The target is a YbaB/EbfC family nucleoid-associated protein from Mycobacteroides abscessus.

Target sequence: MEIKRHPILSAEQARGAAFEDAVHKVRRHIADTQVEVISPDGAFTIVLDGDGSVAEATLDENVTDEEFFGQYRGENTLGDMITEMLADGYKKVDQSIDTRIEAEFGSIRQGH

Its site combines an exposed strand edge, a hydrophobic patch and neighbouring helices. The starting design, a 69-residue minibinder, meets it with one strand and two helices.

Starting sequence: RKIKMRPNGENTPAQKDFLDALRSVASAARKILEKADDEDDDEVEEELEELKESSSTMLTELLKPVLAQ

Co-folded model of the target and the binder:
């Protein structure tokens, strides 16, 4: 007597494999994600990766100290500008990851 | 041309010092923003203002030598 493959177990195994595939795709998206945020004058750029680390910072070498720091001597300090750039960048990283999560897991919900 | 600073790149001492400070401020900012879903927006804004104030002099002084190179 041949033991038939149990349909419920096969469906659960297929759902588990699809879930693991979606997790893998989201993790790869995070590993590949980079978000660029640029200062208002364009002279300073921060690149954030998907885990939230700073991957690169770039400064325009043609700007003079007075042209760059002069804008930040008043009420809007350099710390204000950089912190706002970081906050904006992390919101964009989170939005990118959330969008990919919905795309991968939304498909699993519809497919079942 | 642009001056590029990367964590594992060939940075001058000034670039490394600035990048280390920037990464520390970025880590602090991320932790504050992760609280935004669970806490009052006023508390998150207050923590961000404290970060701006505490970091501004350090970031300014560390970035000046980078531009001077």

All structures and outcomes here are computed, so experiments could tell a different story. Substitutions are always in the binder, and each variant is compared with the reference, the best design so far.

## Variant 1

What does Ile3Tyr + Arg6Gln do, given that Ile3 pairs with the backbone of target Leu59 and Arg6 forms a salt bridge with target Glu56?

Result: The variant ranks lower. Tyr3 keeps the pairing, but neutral Gln6 only rests against Glu56. The lost salt bridge is a plausible cause.

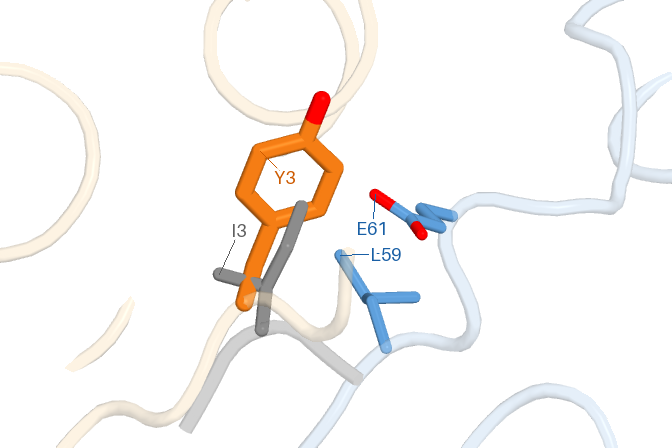
Ile3Tyr beside target Leu59 and Glu61, with the old side chain gray, the new one orange and target residues blue. Only one of the repeated predictions is pictured each time, with dashes for its possible hydrogen bonds; the text goes by what most predictions agree on, which may be fewer bonds.

## Variant 2

Lys2 lies against target Thr58, and Pro7 against target Ala55. How does Lys2Thr + Pro7Ala fare?

Result: The ranking hardly moves. Thr2 makes little contact, while Ala7, which has the backbone NH that proline lacks, hydrogen-bonds to Ala55. These effects may offset each other.

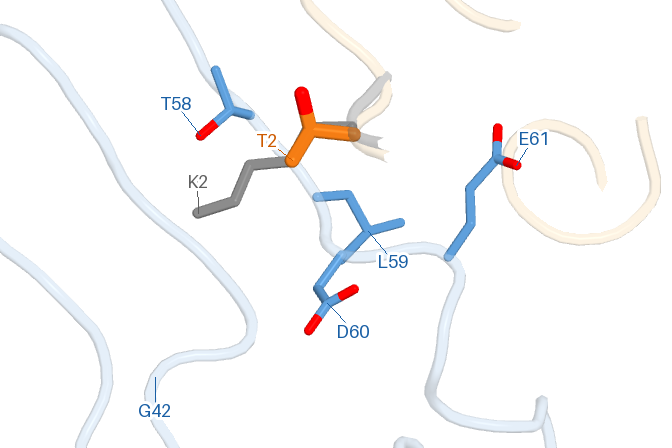
Lys2Thr near target Thr58, Leu59 and Asp60.

## Variant 3

Ile3 touches target Glu61, Leu33 touches target Ala87 and Tyr90, and Lys64 touches target Phe69. What follows from Ile3Asn + Leu33Phe + Lys64Phe?

Result: Predicted binding is similar. Phe33 adds target Leu86 and Phe64 adds target Asp65. Asn3 leaves Glu61 but keeps its strand pairing, which may matter more than its side chain.

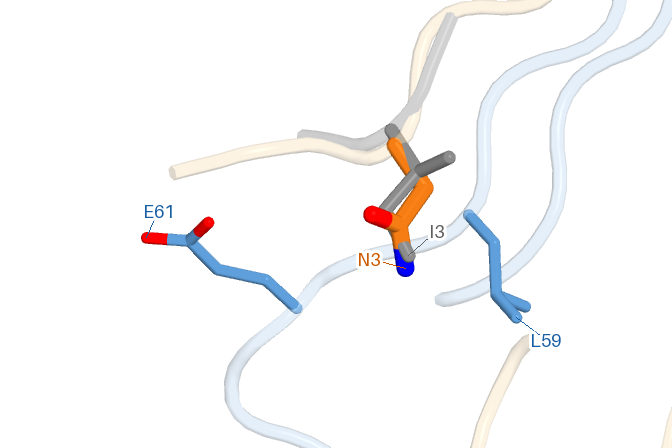
Ile3Asn with target Leu59 and Glu61.

## Variant 4

What happens with Arg1Gly + Ser55Tyr, where Arg1 lies against target Glu61 and Ser55 grazes target Gly79 and Thr83?

Result: It ranks about level. Gly1 retains a backbone bond to Glu61, and Tyr55 hydrogen-bonds to Thr83. Binder Lys52 trades one salt bridge for another, so gains and losses may balance.

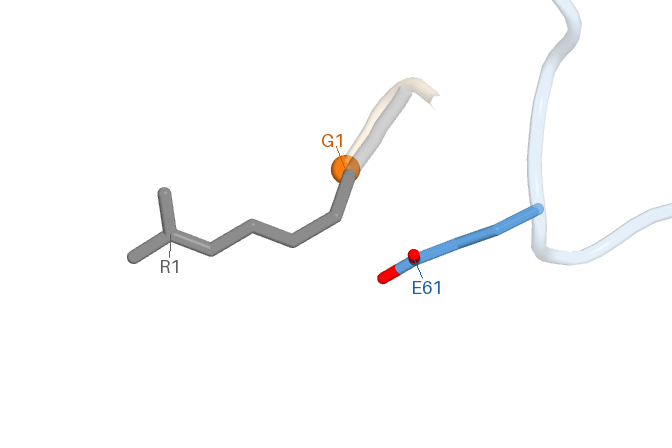
Arg1Gly next to target Glu61.

## Variant 5

Arg1 contacts target Glu61, and Ala29 only just reaches target Leu86. How does Arg1Ser + Ala29Tyr compare?

Result: This is a better predicted binder and becomes the reference. Ser1 adds a hydrogen bond to Glu61. Tyr29 spreads over target Thr83, Leu86, Ala87 and Tyr90, while binder Leu33 loses its contacts there. Covering this helix face probably helps, though neither substitution is tested alone.

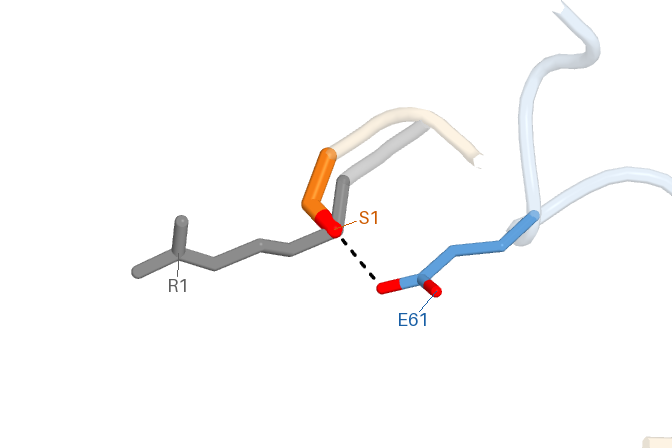
Arg1Ser next to target Glu61.

## Variant 6

Tyr29 covers that helix face, and Lys52 touches target Gly79, Asp80 and Thr83. Does Tyr29Phe + Lys52Arg change anything?

Result: The two designs rank alike. Phe29 keeps the same partners, suggesting that the hydroxyl is dispensable. Arg52 preserves the charge and stays by Asp80 and Thr83.

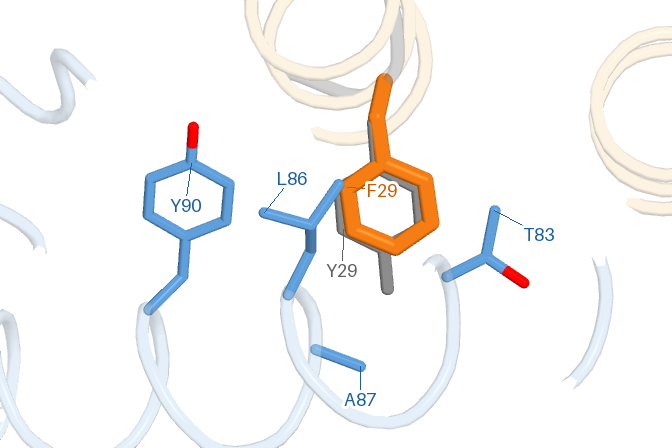
Tyr29Phe against target Thr83, Leu86, Ala87 and Tyr90.

## Variant 7

Leu33 and Met58 have no stable target contact, while Ser56 hydrogen-bonds to the backbone of target Leu78 and Gly79. What about Leu33Gln + Ser56Asp + Met58Val?

Result: It ranks higher, and all three substitutions enter the reference. Asp56 keeps those bonds and nestles against target Thr77 and Gly79; a carboxylate suits the free backbone NH groups at a helix start. Gln33 brushes the target, Val58 stays clear, and binder Arg30 gains a salt bridge to target Asp94. The credit cannot be assigned to one substitution.

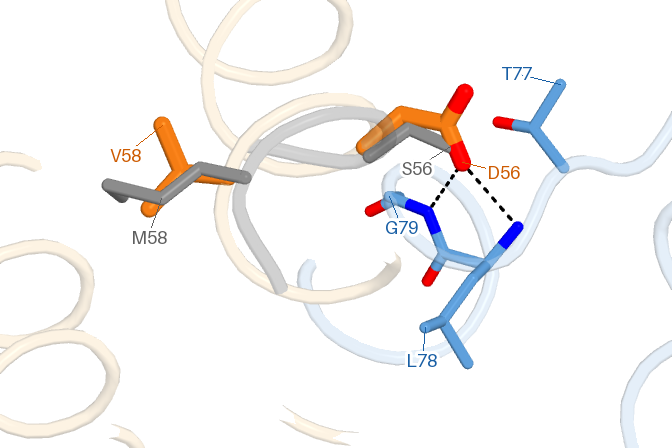
Ser56Asp + Met58Val, with target Thr77, Leu78 and Gly79.

## Variant 8

Where does Lys52His + Ala68Leu land, with Lys52 resting on target Thr83 and Ala68 skimming target Asp65?

Result: Lower in the ranking. His52 still touches Thr83, and Leu68 presses against Asp65. Losing positive charge near target Asp80, or placing a greasy group by an acid, could be responsible.

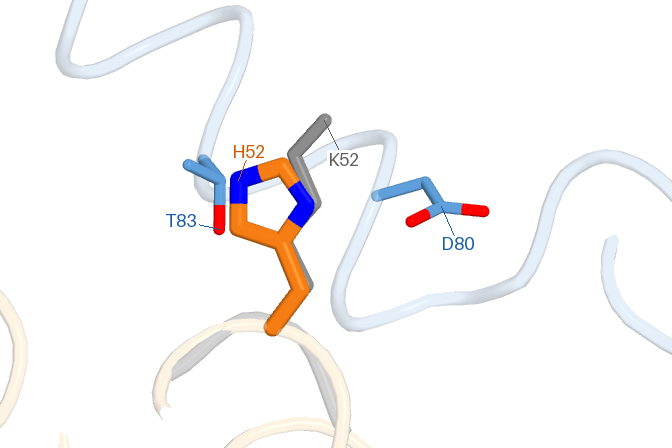
Lys52His near target Asp80 and Thr83.

## Variant 9

Phe18 touches target Phe44, Thr60 touches target Phe69, and Leu63 meets target Leu59, Phe68 and Phe69. What is the effect of Phe18Asp + Thr60Gln + Leu63Val?

Result: The variant is a far poorer predicted binder. Asp18 loses contact, Gln60 merely grazes target Leu78, and Val63 retains only Phe69. Stripping nonpolar cover from the hydrophobic patch is the likely cost.

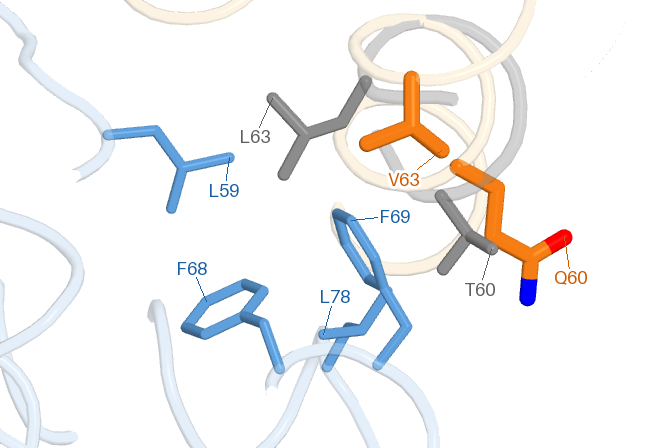
Leu63Val + Thr60Gln beside target Leu59, Phe68, Phe69 and Leu78.

## Variant 10

Tyr29 spans target Thr83 to Tyr90, Leu48 grazes Thr83, and Leu67 meets target Leu59, Phe68 and Phe69. How does Tyr29Arg + Leu48Ile + Leu67Lys do?

Result: Its rank is essentially unchanged. Arg29 keeps target Leu86 and Ala87, and Ile48 makes no lasting contact. Lys67 gains a salt bridge to target Asp65. Long charged side chains can pack through their carbon stems, which may explain the tolerance.

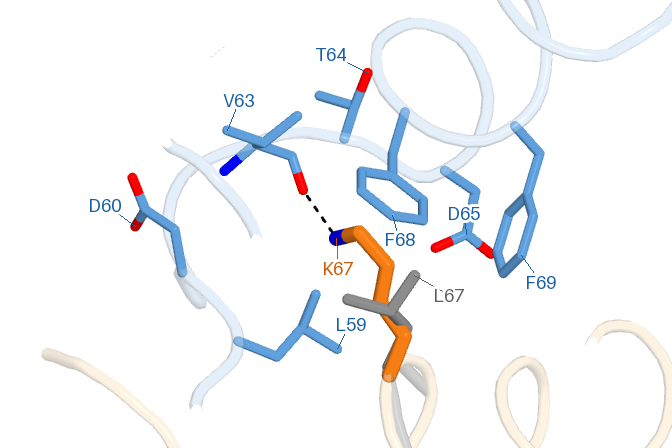
Leu67Lys among target Leu59, Val63, Asp65, Phe68 and Phe69.

## Variant 11

Arg6 pairs with target Glu56, and Leu22 sits on target Ile46 and Val54. What comes of Arg6Met + Leu22Trp?

Result: Predicted binding is poorer. Met6 cannot form the salt bridge, echoing variant 1. Trp22 leaves Val54 and reaches target Phe44, Ile82 and Leu86, but its bulk may disturb the fit.

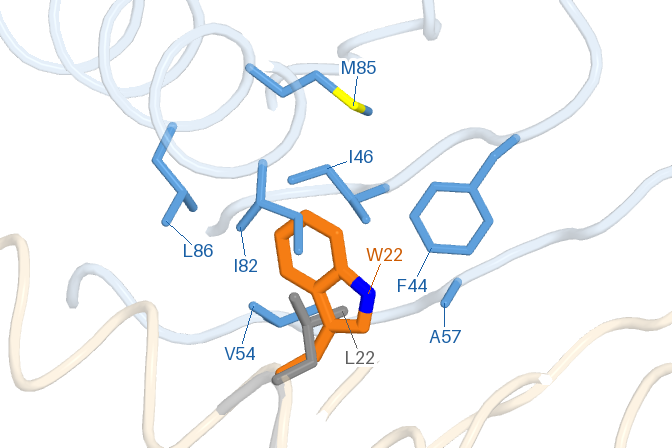
Leu22Trp among target Phe44, Ile46, Val54, Ile82 and Leu86.

## Variant 12

Ile32 has no persistent target contact, whereas Asp56 bonds to the backbone of target Leu78 and Gly79. Does Ile32Leu + Asp56Ser matter?

Result: It ranks much like the reference. Leu32 stays clear, and Ser56 keeps both bonds with less packing. Aspartate alone therefore seems unlikely to explain variant 7.

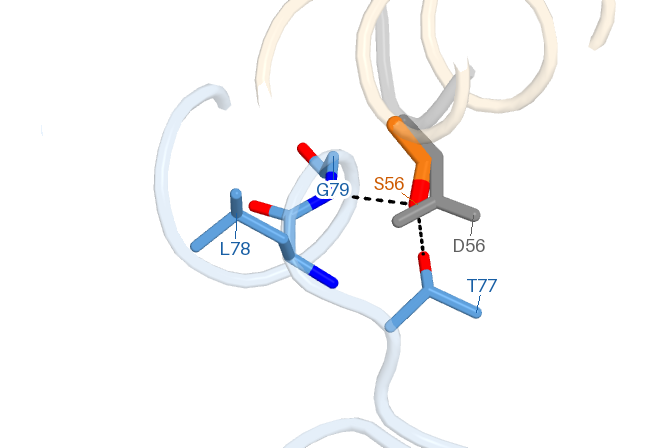
Asp56Ser beside target Thr77, Leu78 and Gly79.

## Variant 13

Lys2 now only skims the target strand, and Leu67 contacts target Leu59, Phe68 and Phe69. How does Lys2His + Leu67Val rank?

Result: About the same. His2 lies along target Thr58 to Asp60, and Val67 exchanges Phe68 for target Asp65. Position 67 again appears accommodating.

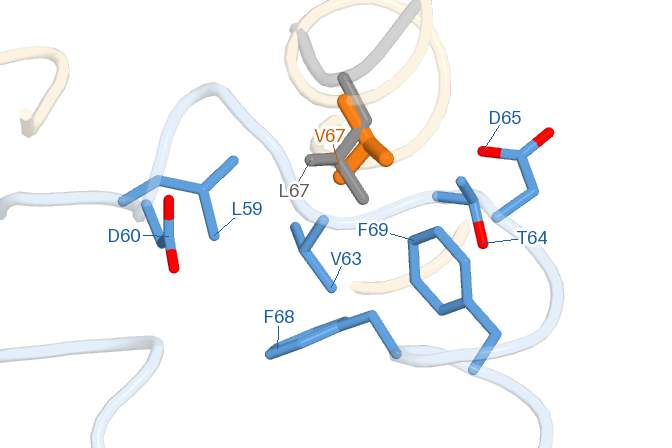
Leu67Val near target Leu59, Asp65, Phe68 and Phe69.

## Variant 14

What does Ser55Asn + Leu63Trp bring, when Ser55 brushes target Gly79 and Leu63 fits against target Leu59, Phe68 and Phe69?

Result: A poorer predicted binder. Asn55 makes no stable contact. Trp63 additionally reaches target Phe44 and Leu78, but binder Asp56 and Leu67 lose packing, which suggests crowding.

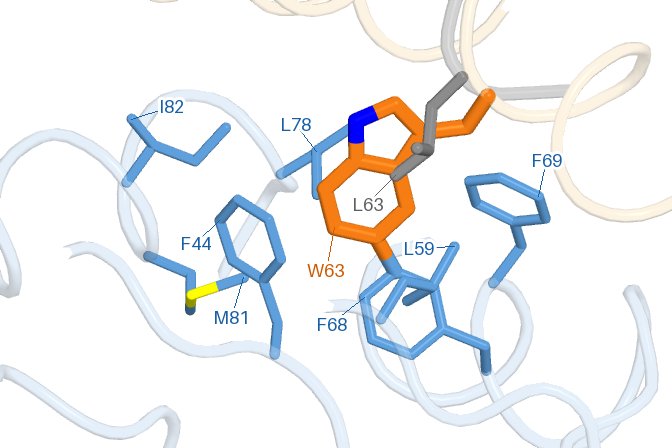
Leu63Trp among target Phe44, Leu59, Phe68, Phe69 and Leu78.

## Variant 15

Ser1 and Met5 bond to the backbone of target Glu61 and Ala57 respectively, and Leu19 lightly touches target Val54 and Ala57. What results from Ser1Val + Met5Leu + Leu19Arg?

Result: The variant ranks far lower. Both backbone bonds survive, while Arg19 loses contact. The contacts do not explain so large a drop, though a charge beside nonpolar surface may contribute.

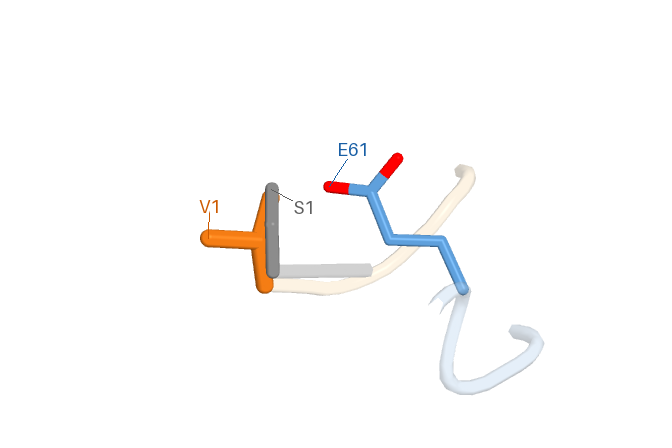
Ser1Val next to target Glu61.

## Variant 16

Gln33 grazes target Tyr90 and Asp94, and Glu53 has no regular target partner. How does Gln33Glu + Glu53Arg compare?

Result: There is no clear change in rank. Glu33 puts a like charge near Asp94, and Arg53 stays out of contact. Both positions are probably peripheral.

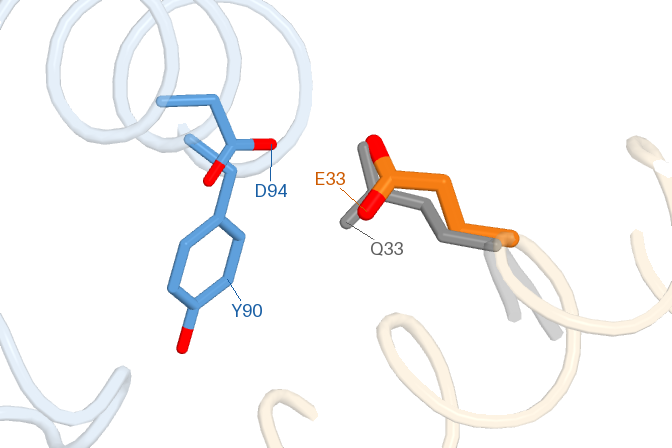
Gln33Glu near target Tyr90 and Asp94.

## What the target wants

The best design is variant 7, carrying Arg1Ser + Ala29Tyr + Leu33Gln + Ser56Asp + Met58Val. It ranks higher than the start, and its interface is predicted with confidence.

Final sequence: SKIKMRPNGENTPAQKDFLDALRSVASAYRKIQEKADDEDDDEVEEELEELKESSDTVLTELLKPVLAQ

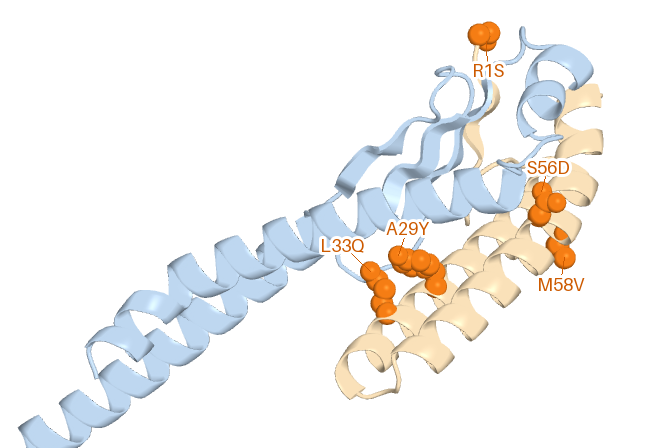
The final complex, with the target pale blue, the binder pale orange and side chains that differ from the start as orange spheres.

The predictions favor a binder strand whose residues 1, 3 and 5 pair with the target's backbone, with Arg6 facing target Glu56. Over the hydrophobic patch, they favor keeping binder Phe18, Leu19, Leu22 and Leu63, along with Thr60 against target Phe69.

Along the target helix, they favor a large side chain at binder position 29, Arg30 near target Asp94, and lysine or arginine at 52. Aspartate or serine at 56 suits the backbone of target Leu78 and Gly79. Binder positions 2, 33 and 67 tolerate variety.

Changes to avoid are neutralizing Arg6, placing charges at 18 or 19, shrinking Leu63, and putting tryptophan at 22 or 63. Each was tested alongside other substitutions, so these individual preferences remain inferences.